Side-chain substitutions in a minibinder against Ilyobacter thioredoxin

Target, thioredoxin from Ilyobacter: MIQLEKDTFEEKVLENKGLVLVDFWSDKCEDCKALLPHVEELSEEFGDKIKFTKFNTIGAMKVAIKQKVLGLPTVAIYKDGEKIYELVKENATKENIKKMINEVL

Starting binder: GEEEERIVREFEAEIRRALRTFSERRAFEIMYRELVRLAERVPSERTISRLNSVFTRFFPDAASSAVRVRRR

Co-folded model of the target and the binder:
């Protein structure tokens, strides 16, 4: 799973002409950290169909706010550079993420 | 610093005024736009994080969702 930086987010997500999943997380977010290994498991199952990425919002809150990522965890799917689906906080479960993936494939 | 504390305090006061004046949805739209504007101008990531925390305290439902954002 690719770790995005604030200066590569635009190139790797917004300028990508395909399906990209972004796991927005923070070192200060316990639920986010608990979710990361589950998203990694999904990346092994679906990684040939969707590009899996993660984005740490520490030091990059401007980028997160501009993407309307206001709460954590947030798992979002972008298609052709546009966010088309997101799961936020208690809704960002492994089960819901898998359902979201299957809806956009 | 003193300037950053004032920015956070004034932002919270603006949210409270917007919620007294407009519907919750309208207040959210106005104050989200202000949050973006401040995040672009304020140099401190700590202060930007504090602004976001204040915002989500007043708009908790908007920060917790499971939605399709756009149709394809």
């Amino acid at each position: 799973m690719i770790q995005l930086e604030k200066d590569t987010f635009e190139e790797k997500v917004l300028e990508n002409k395909g399906l990209v999943l972004v796991d927005f997380w923070s070192d200060k977010c316990e639920d986010c950290k608990a979710l990361l290994p589950h998203v990694e498991e999904l990346s092994e199952e679906f990684g040939d169909k969707i590009k899996f990425t993660k984005f740490n919002t520490i030091g990059a809150m401007k980028v997160a706010i501009k993407q309307k990522v206001l709460g954590l965890p947030t798992v979002a799917i972008y298609k052709d550079g546009e966010k088309i689906y997101e799961l936020v906080k208690e809704n960002a479960t492994k089960e819901n993420i898998k359902k979201m993936i299957n809806e956009v494939l | 610093g003193e300037e950053e504390e004032r920015i956070v305090r004034e932002f919270e006061a603006e949210i409270r005024r917007a919620l007294r004046t407009f519907s919750e949805r309208r207040a959210f739209e106005i104050m989200y736009r202000e949050l973006v504007r401040l995040a672009e101008r304020v140099p401190s990531e700590r202060t930007i994080s504090r602004l976001n925390s204040v915002f989500t305290r007043f708009f908790p439902d908007a920060a917790s969702s499971a939605v399709r954002v756009r149709r394809r």

Every structure and outcome here was computed, and none was measured.

1. The first variant put tyrosine in place of binder Phe55, which packed against target Leu70. Predicted binding was reduced relative to the starting design, which remained the baseline. Tyrosine still met Leu70, but binder Phe28 lost target Lys68 and Leu70, and binder Asn52 lost target Ile65. The added hydroxyl may have unsettled this nonpolar cluster.

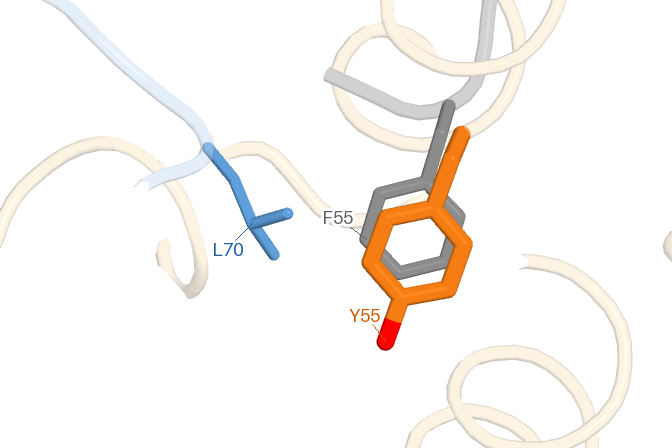
Tyrosine in place of binder Phe55 near target Leu70, with the old side chain gray, the new one orange and target residues blue. The close-ups each come from a single predicted structure, whose polar contacts are dashed; a bond that most other predictions lack is treated as absent in the text.

2. Valine replaced binder Ala63, a loop residue that only grazed target Leu70, Gly71, Val88 and Lys89. The substitution boosted predicted affinity and entered the baseline. Valine packed on Leu70, probably covering more of that hydrophobic side chain than a methyl group could. Binder Glu29 also gained a salt bridge to target Lys68.

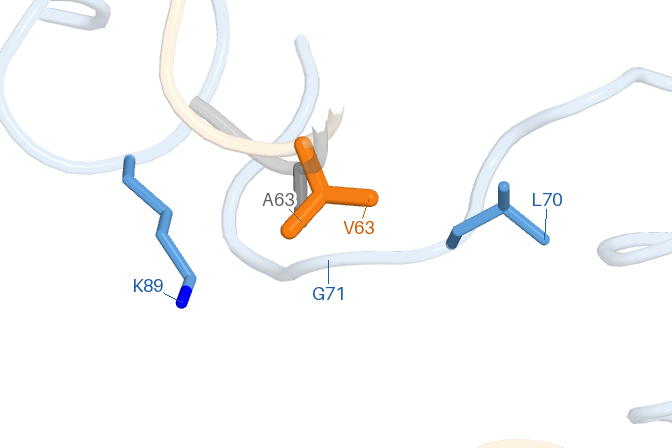
Valine in place of binder Ala63, with target Leu70, Gly71 and Lys89.

3. Alanine took the place of binder Leu35, which rested on target Ile65 from the second helix. This was predicted to be highly detrimental to binding, and leucine stayed. No reliable bound arrangement emerged. Shortening the side chain plausibly left a cavity where two aliphatic groups had met.

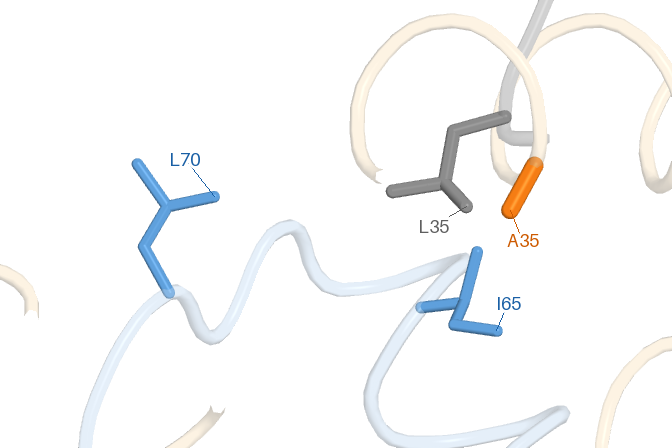
Alanine in place of binder Leu35, with target Ile65 and Leu70.

4. Asparagine replaced binder Arg71, a tail residue without a persistent target contact. Predicted affinity was retained, and the baseline stood. Asparagine only brushed target Glu82. The salt bridge from binder Glu29 to target Lys68 disappeared, suggesting that this ion pair contributed little.

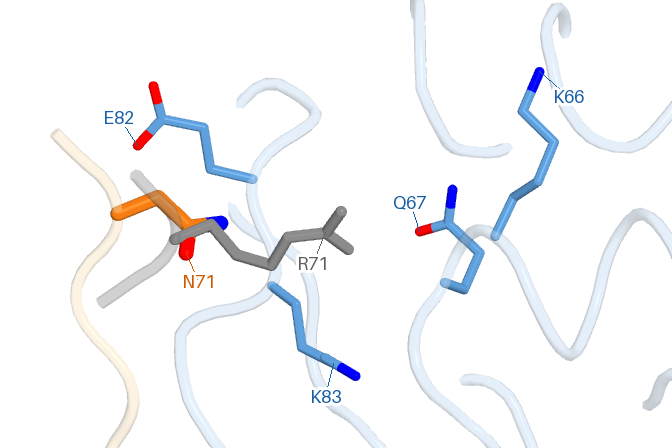
Asparagine in place of binder Arg71, with target Lys66, Gln67, Glu82 and Lys83.

5. Isoleucine was substituted for Arg68 in the binder's strand, which lightly touched target Ile84 and Tyr85. Modelled association was disfavored relative to the baseline, so arginine remained. Isoleucine packed on Tyr85, while the Glu29 bridge again lapsed. The loss may instead reflect the missing charge, since arginine paired with target Glu103 in the starting model.

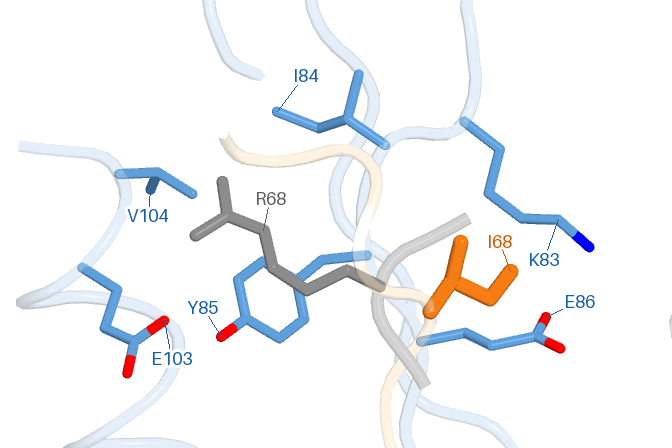
Isoleucine in place of binder Arg68, with target Ile84, Tyr85 and Glu103.

6. Arginine replaced binder Ser64, a loop residue in marginal contact with target Val88 through Asn91. Predicted binding was essentially unchanged, and serine was kept. Arginine formed a salt bridge with target Glu90 and a backbone hydrogen bond to Asn91, but approached the positive Lys89. Attraction and repulsion may have cancelled.

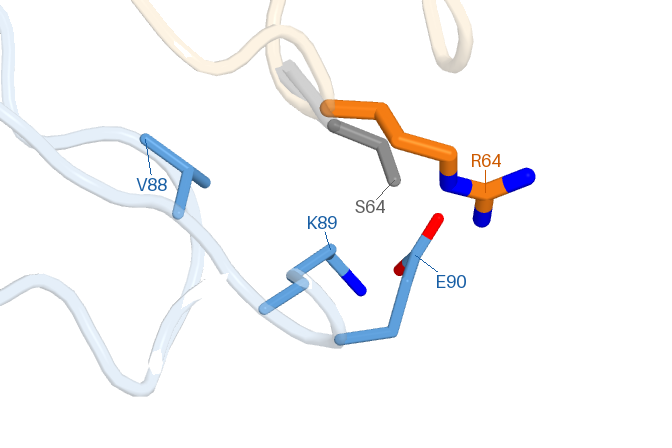
Arginine in place of binder Ser64, with target Val88, Lys89 and Glu90.

7. Histidine replaced binder Tyr32, which packed on target Lys68 and Leu70 and hydrogen-bonded to the backbone of Ile65, Lys66 and Lys68. The substitution compromised predicted affinity and was set aside. The packing survived, but of those bonds only the one to Ile65 remained, and binder Asn52 lost its bond to target Leu70. The shorter ring probably could not match the reach of the tyrosine hydroxyl.

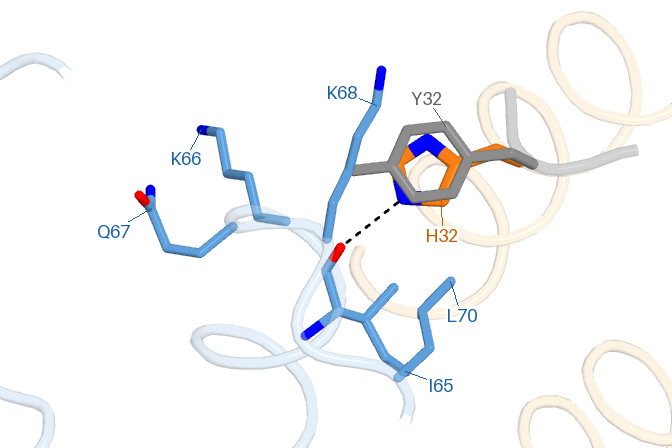
Histidine in place of binder Tyr32, with target Ile65 through Lys68 and Leu70.

8. Tyrosine took the place of binder Val69, which lay loosely against target Ile84 and Tyr85. It was predicted to be neutral for binding, leaving the baseline as it was. Tyrosine packed on target Lys83, Ile84 and Glu86, with hydrogen bonds to Glu86 and the Ile84 backbone. These contacts did not explain the lack of gain.

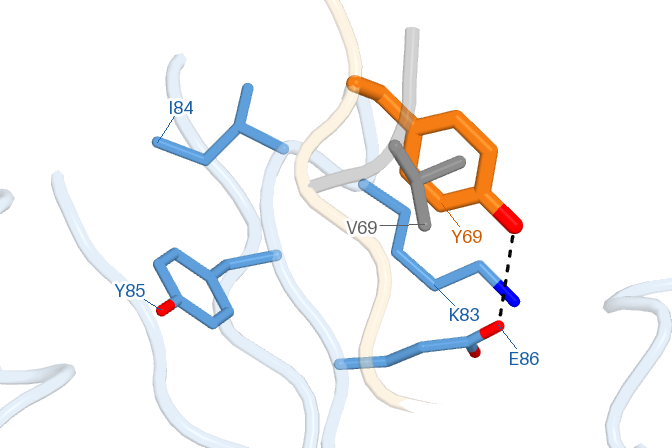
Tyrosine in place of binder Val69, with target Lys83 through Glu86.

9. Aspartate replaced Asn52 in the binder's third helix, which packed on target Met61 and Ile65 and hydrogen-bonded to the Leu70 backbone. Predicted affinity was greatly diminished, and asparagine stayed. The complex could not be modelled with confidence. Aspartate has nearly the same shape, so the likely causes were the loss of a hydrogen-bond donor and a charge placed among nonpolar groups.

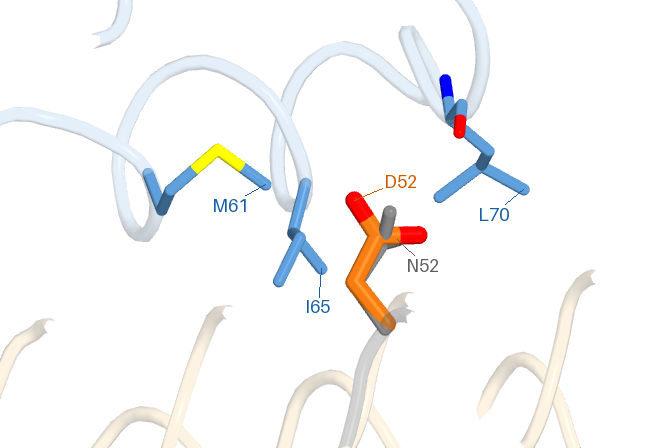
Aspartate in place of binder Asn52, laid onto the baseline's pose, with target Met61, Ile65 and Leu70.

10. Aspartate was substituted for binder Glu45, which packed on target Gly59 and hydrogen-bonded to the backbone of Ala60 and Met61. Modelled association was favored, and this variant became the baseline. Aspartate bonded to the backbone of all three and packed on Gly59 and Met61. The shorter arm probably held the carboxylate more precisely against the amide groups where a target helix begins.

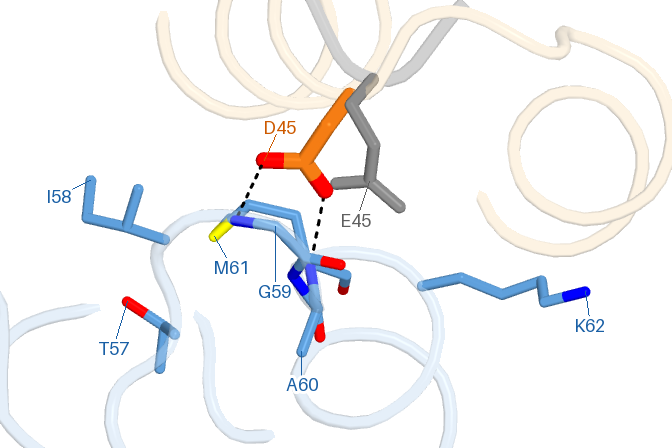
Aspartate in place of binder Glu45, with target Thr57 through Lys62.

11. Leucine replaced binder Ile48, a third-helix residue lying against target Met61. Predicted binding improved, and leucine was carried forward. It reached target Lys62 as well as Met61, while binder Asn52 shifted its packing from target Ile65 to Leu70. Branching farther from the backbone apparently fitted this surface better, and leucine also suits helices.

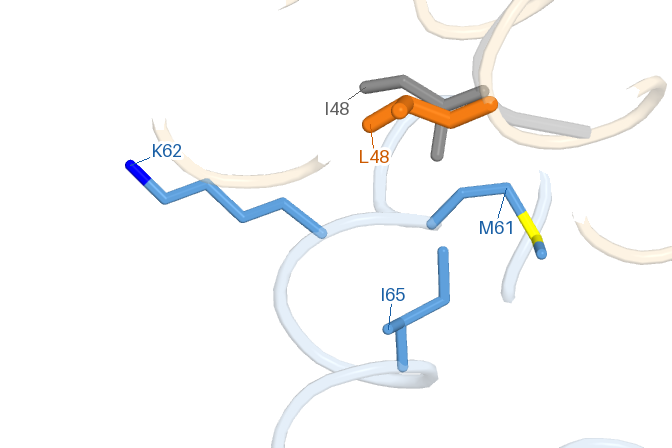
Leucine in place of binder Ile48, with target Met61, Lys62 and Ile65.

12. Valine then replaced binder Leu48, with its contacts to target Met61 and Lys62. The substitution severely compromised predicted affinity, so leucine remained. Valine touched only Met61, and binder Ala39, Glu40 and Asp45 lost contacts with target Ile65, Lys62 and Met61, respectively. Branched near the backbone like isoleucine, but smaller, it probably underfilled the site.

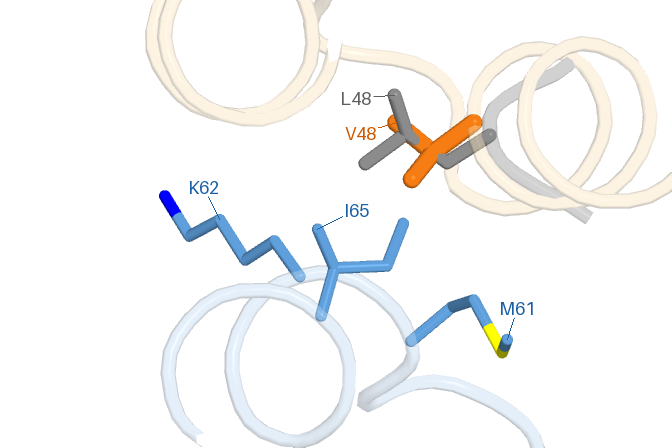
Valine in place of binder Leu48, with target Met61, Lys62 and Ile65.

13. Tyrosine replaced binder Asn52, which now packed on target Met61 and Leu70 and bonded to the Leu70 backbone. It was predicted to be detrimental to binding and was not kept. Tyrosine preserved the packing but bonded to the backbone of target Val69 and Gly71 instead, and binder Thr56 lost Leu70. Together with the aspartate result, this suggested a site suited to a compact, neutral donor.

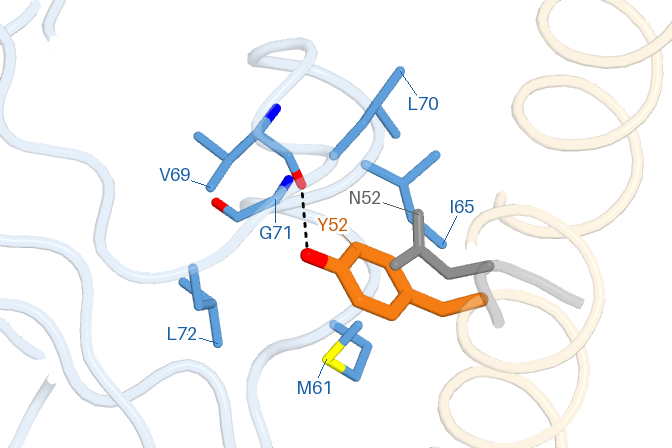
Tyrosine in place of binder Asn52, with target Met61, Ile65 and Val69 through Leu72.

14. Arginine took the place of binder Val67, whose backbone paired with that of target Glu86. Predicted affinity was retained, and the baseline did not change. Arginine kept the pairing and added packing and a salt bridge with Glu86. Competition from water may have left that ion pair worth little.

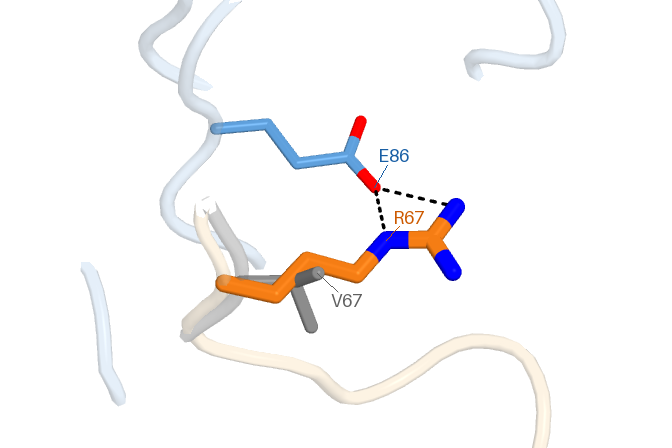
Arginine in place of binder Val67, with target Glu86.

15. Isoleucine replaced binder Val42, a loop residue with no lasting target contact. Modelled association was on par with the baseline, which kept valine. Isoleucine made no lasting contact either, so its extra carbon presumably had nothing to recognize.

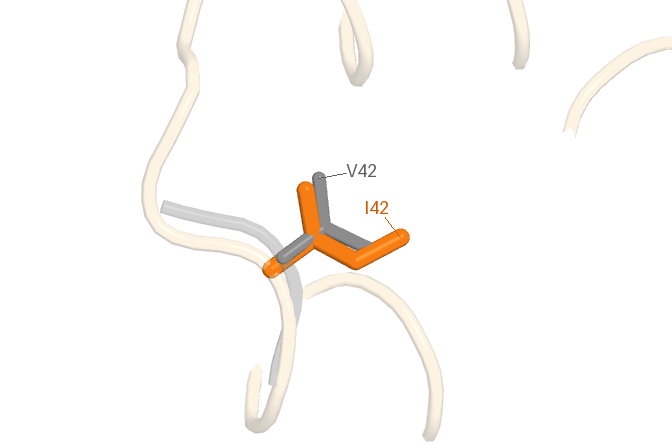
Isoleucine in place of binder Val42, with no target residue close enough to draw.

16. Arginine replaced Glu34 in the binder's second helix, which did not regularly touch the target. Predicted binding was about the same, and glutamate stayed. Arginine also remained clear of the target, probably too distant for the charge reversal to matter.

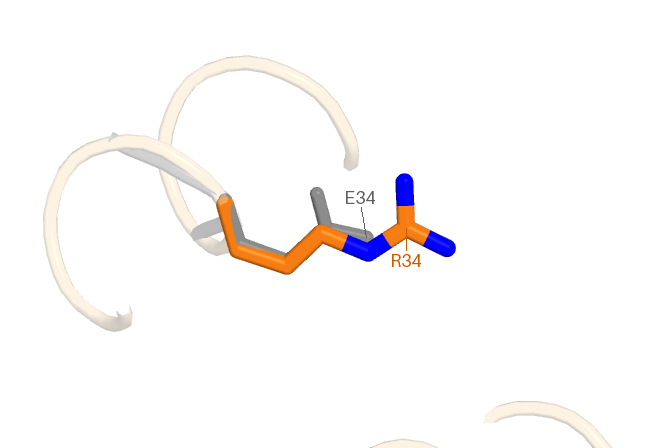
Arginine in place of binder Glu34, with no target residue close enough to draw.

17. Asparagine was tried again in place of binder Arg71, which in this baseline grazed target Ile84. The substitution spared predicted affinity but was not adopted. Asparagine packed on target Glu82, a contact that seemed too peripheral to count.

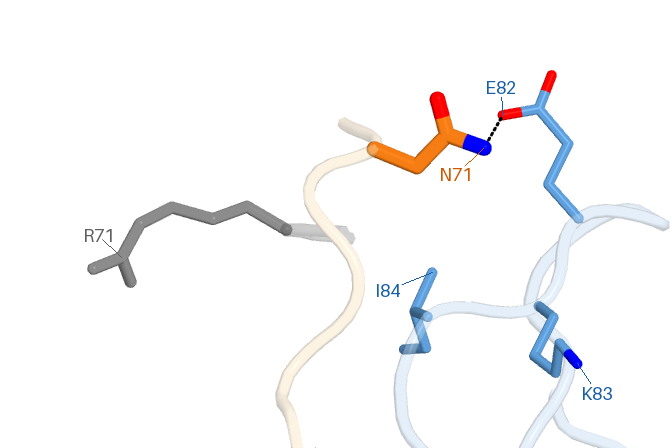
Asparagine in place of binder Arg71, with the old binder laid onto the new pose beside target Glu82, Lys83 and Ile84.

18. Alanine replaced Ser65 in the binder's strand, whose backbone hydrogen-bonded to target Val88 and Asn91. This was predicted to be neutral for binding, and serine remained. Alanine made only faint contact with target Glu86, Leu87, Val88 and Asn91. The contacts left unexplained why the fading of those bonds cost nothing evident.

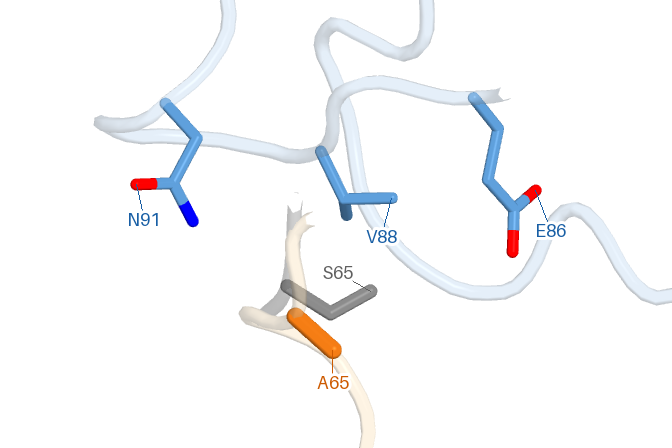
Alanine in place of binder Ser65, with target Glu86, Val88 and Asn91.

19. Methionine replaced binder Leu35, the packing partner of target Ile65. Predicted affinity was retained, and the baseline kept leucine. Methionine also packed on Ile65, although binder Ala39 lost target Lys62. Its contrast with alanine suggested that nonpolar bulk mattered more here than exact shape.

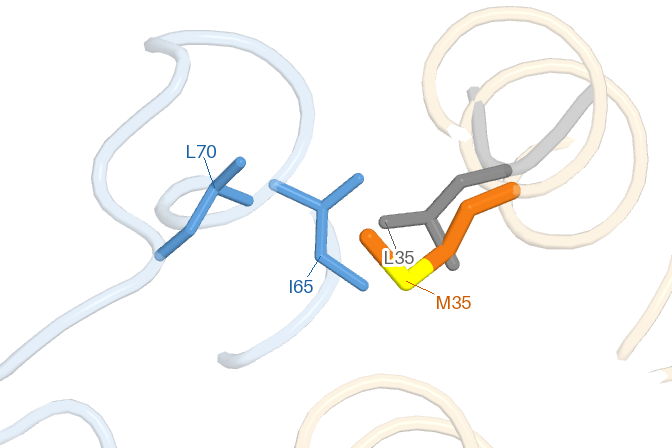
Methionine in place of binder Leu35, with target Ile65 and Leu70.

The best design was variant 11, combining Val63, Asp45 and Leu48. It had a confidently modelled interface and was predicted to bind far better than the starting design.

Final binder: GEEEERIVREFEAEIRRALRTFSERRAFEIMYRELVRLAERVPSDRTLSRLNSVFTRFFPDAVSSAVRVRRR

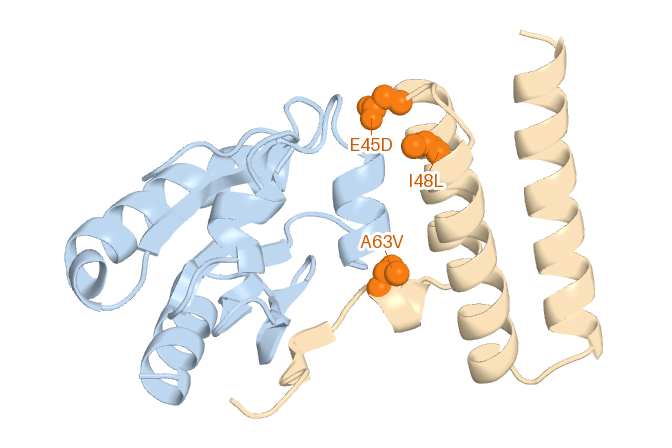
The final complex, with the target pale blue, the binder pale orange and the side chains that differ from the start as orange spheres.

Overall, the predictions favored close nonpolar packing around target Met61, Ile65 and Leu70. On the binder, this meant leucine at position 48, leucine or methionine at 35, phenylalanine at 55 and valine at 63. They also favored polar groups that met the target's backbone: binder Asp45 at target Gly59 through Met61, Tyr32 at Ile65 and Lys68, and Asn52 at Leu70.

Binder residues 65 to 69 paired with the target strand from Ile84 to Val88. This region and the adjoining loop tolerated several side chains, although arginine was preferred to isoleucine at binder position 68, and new salt bridges to target Glu86 or Glu90 brought no predicted gain. The predictions weighed most heavily against small side chains at binder positions 35 and 48 and a negative charge at 52, and also against tyrosine at 52 or 55 and histidine at 32.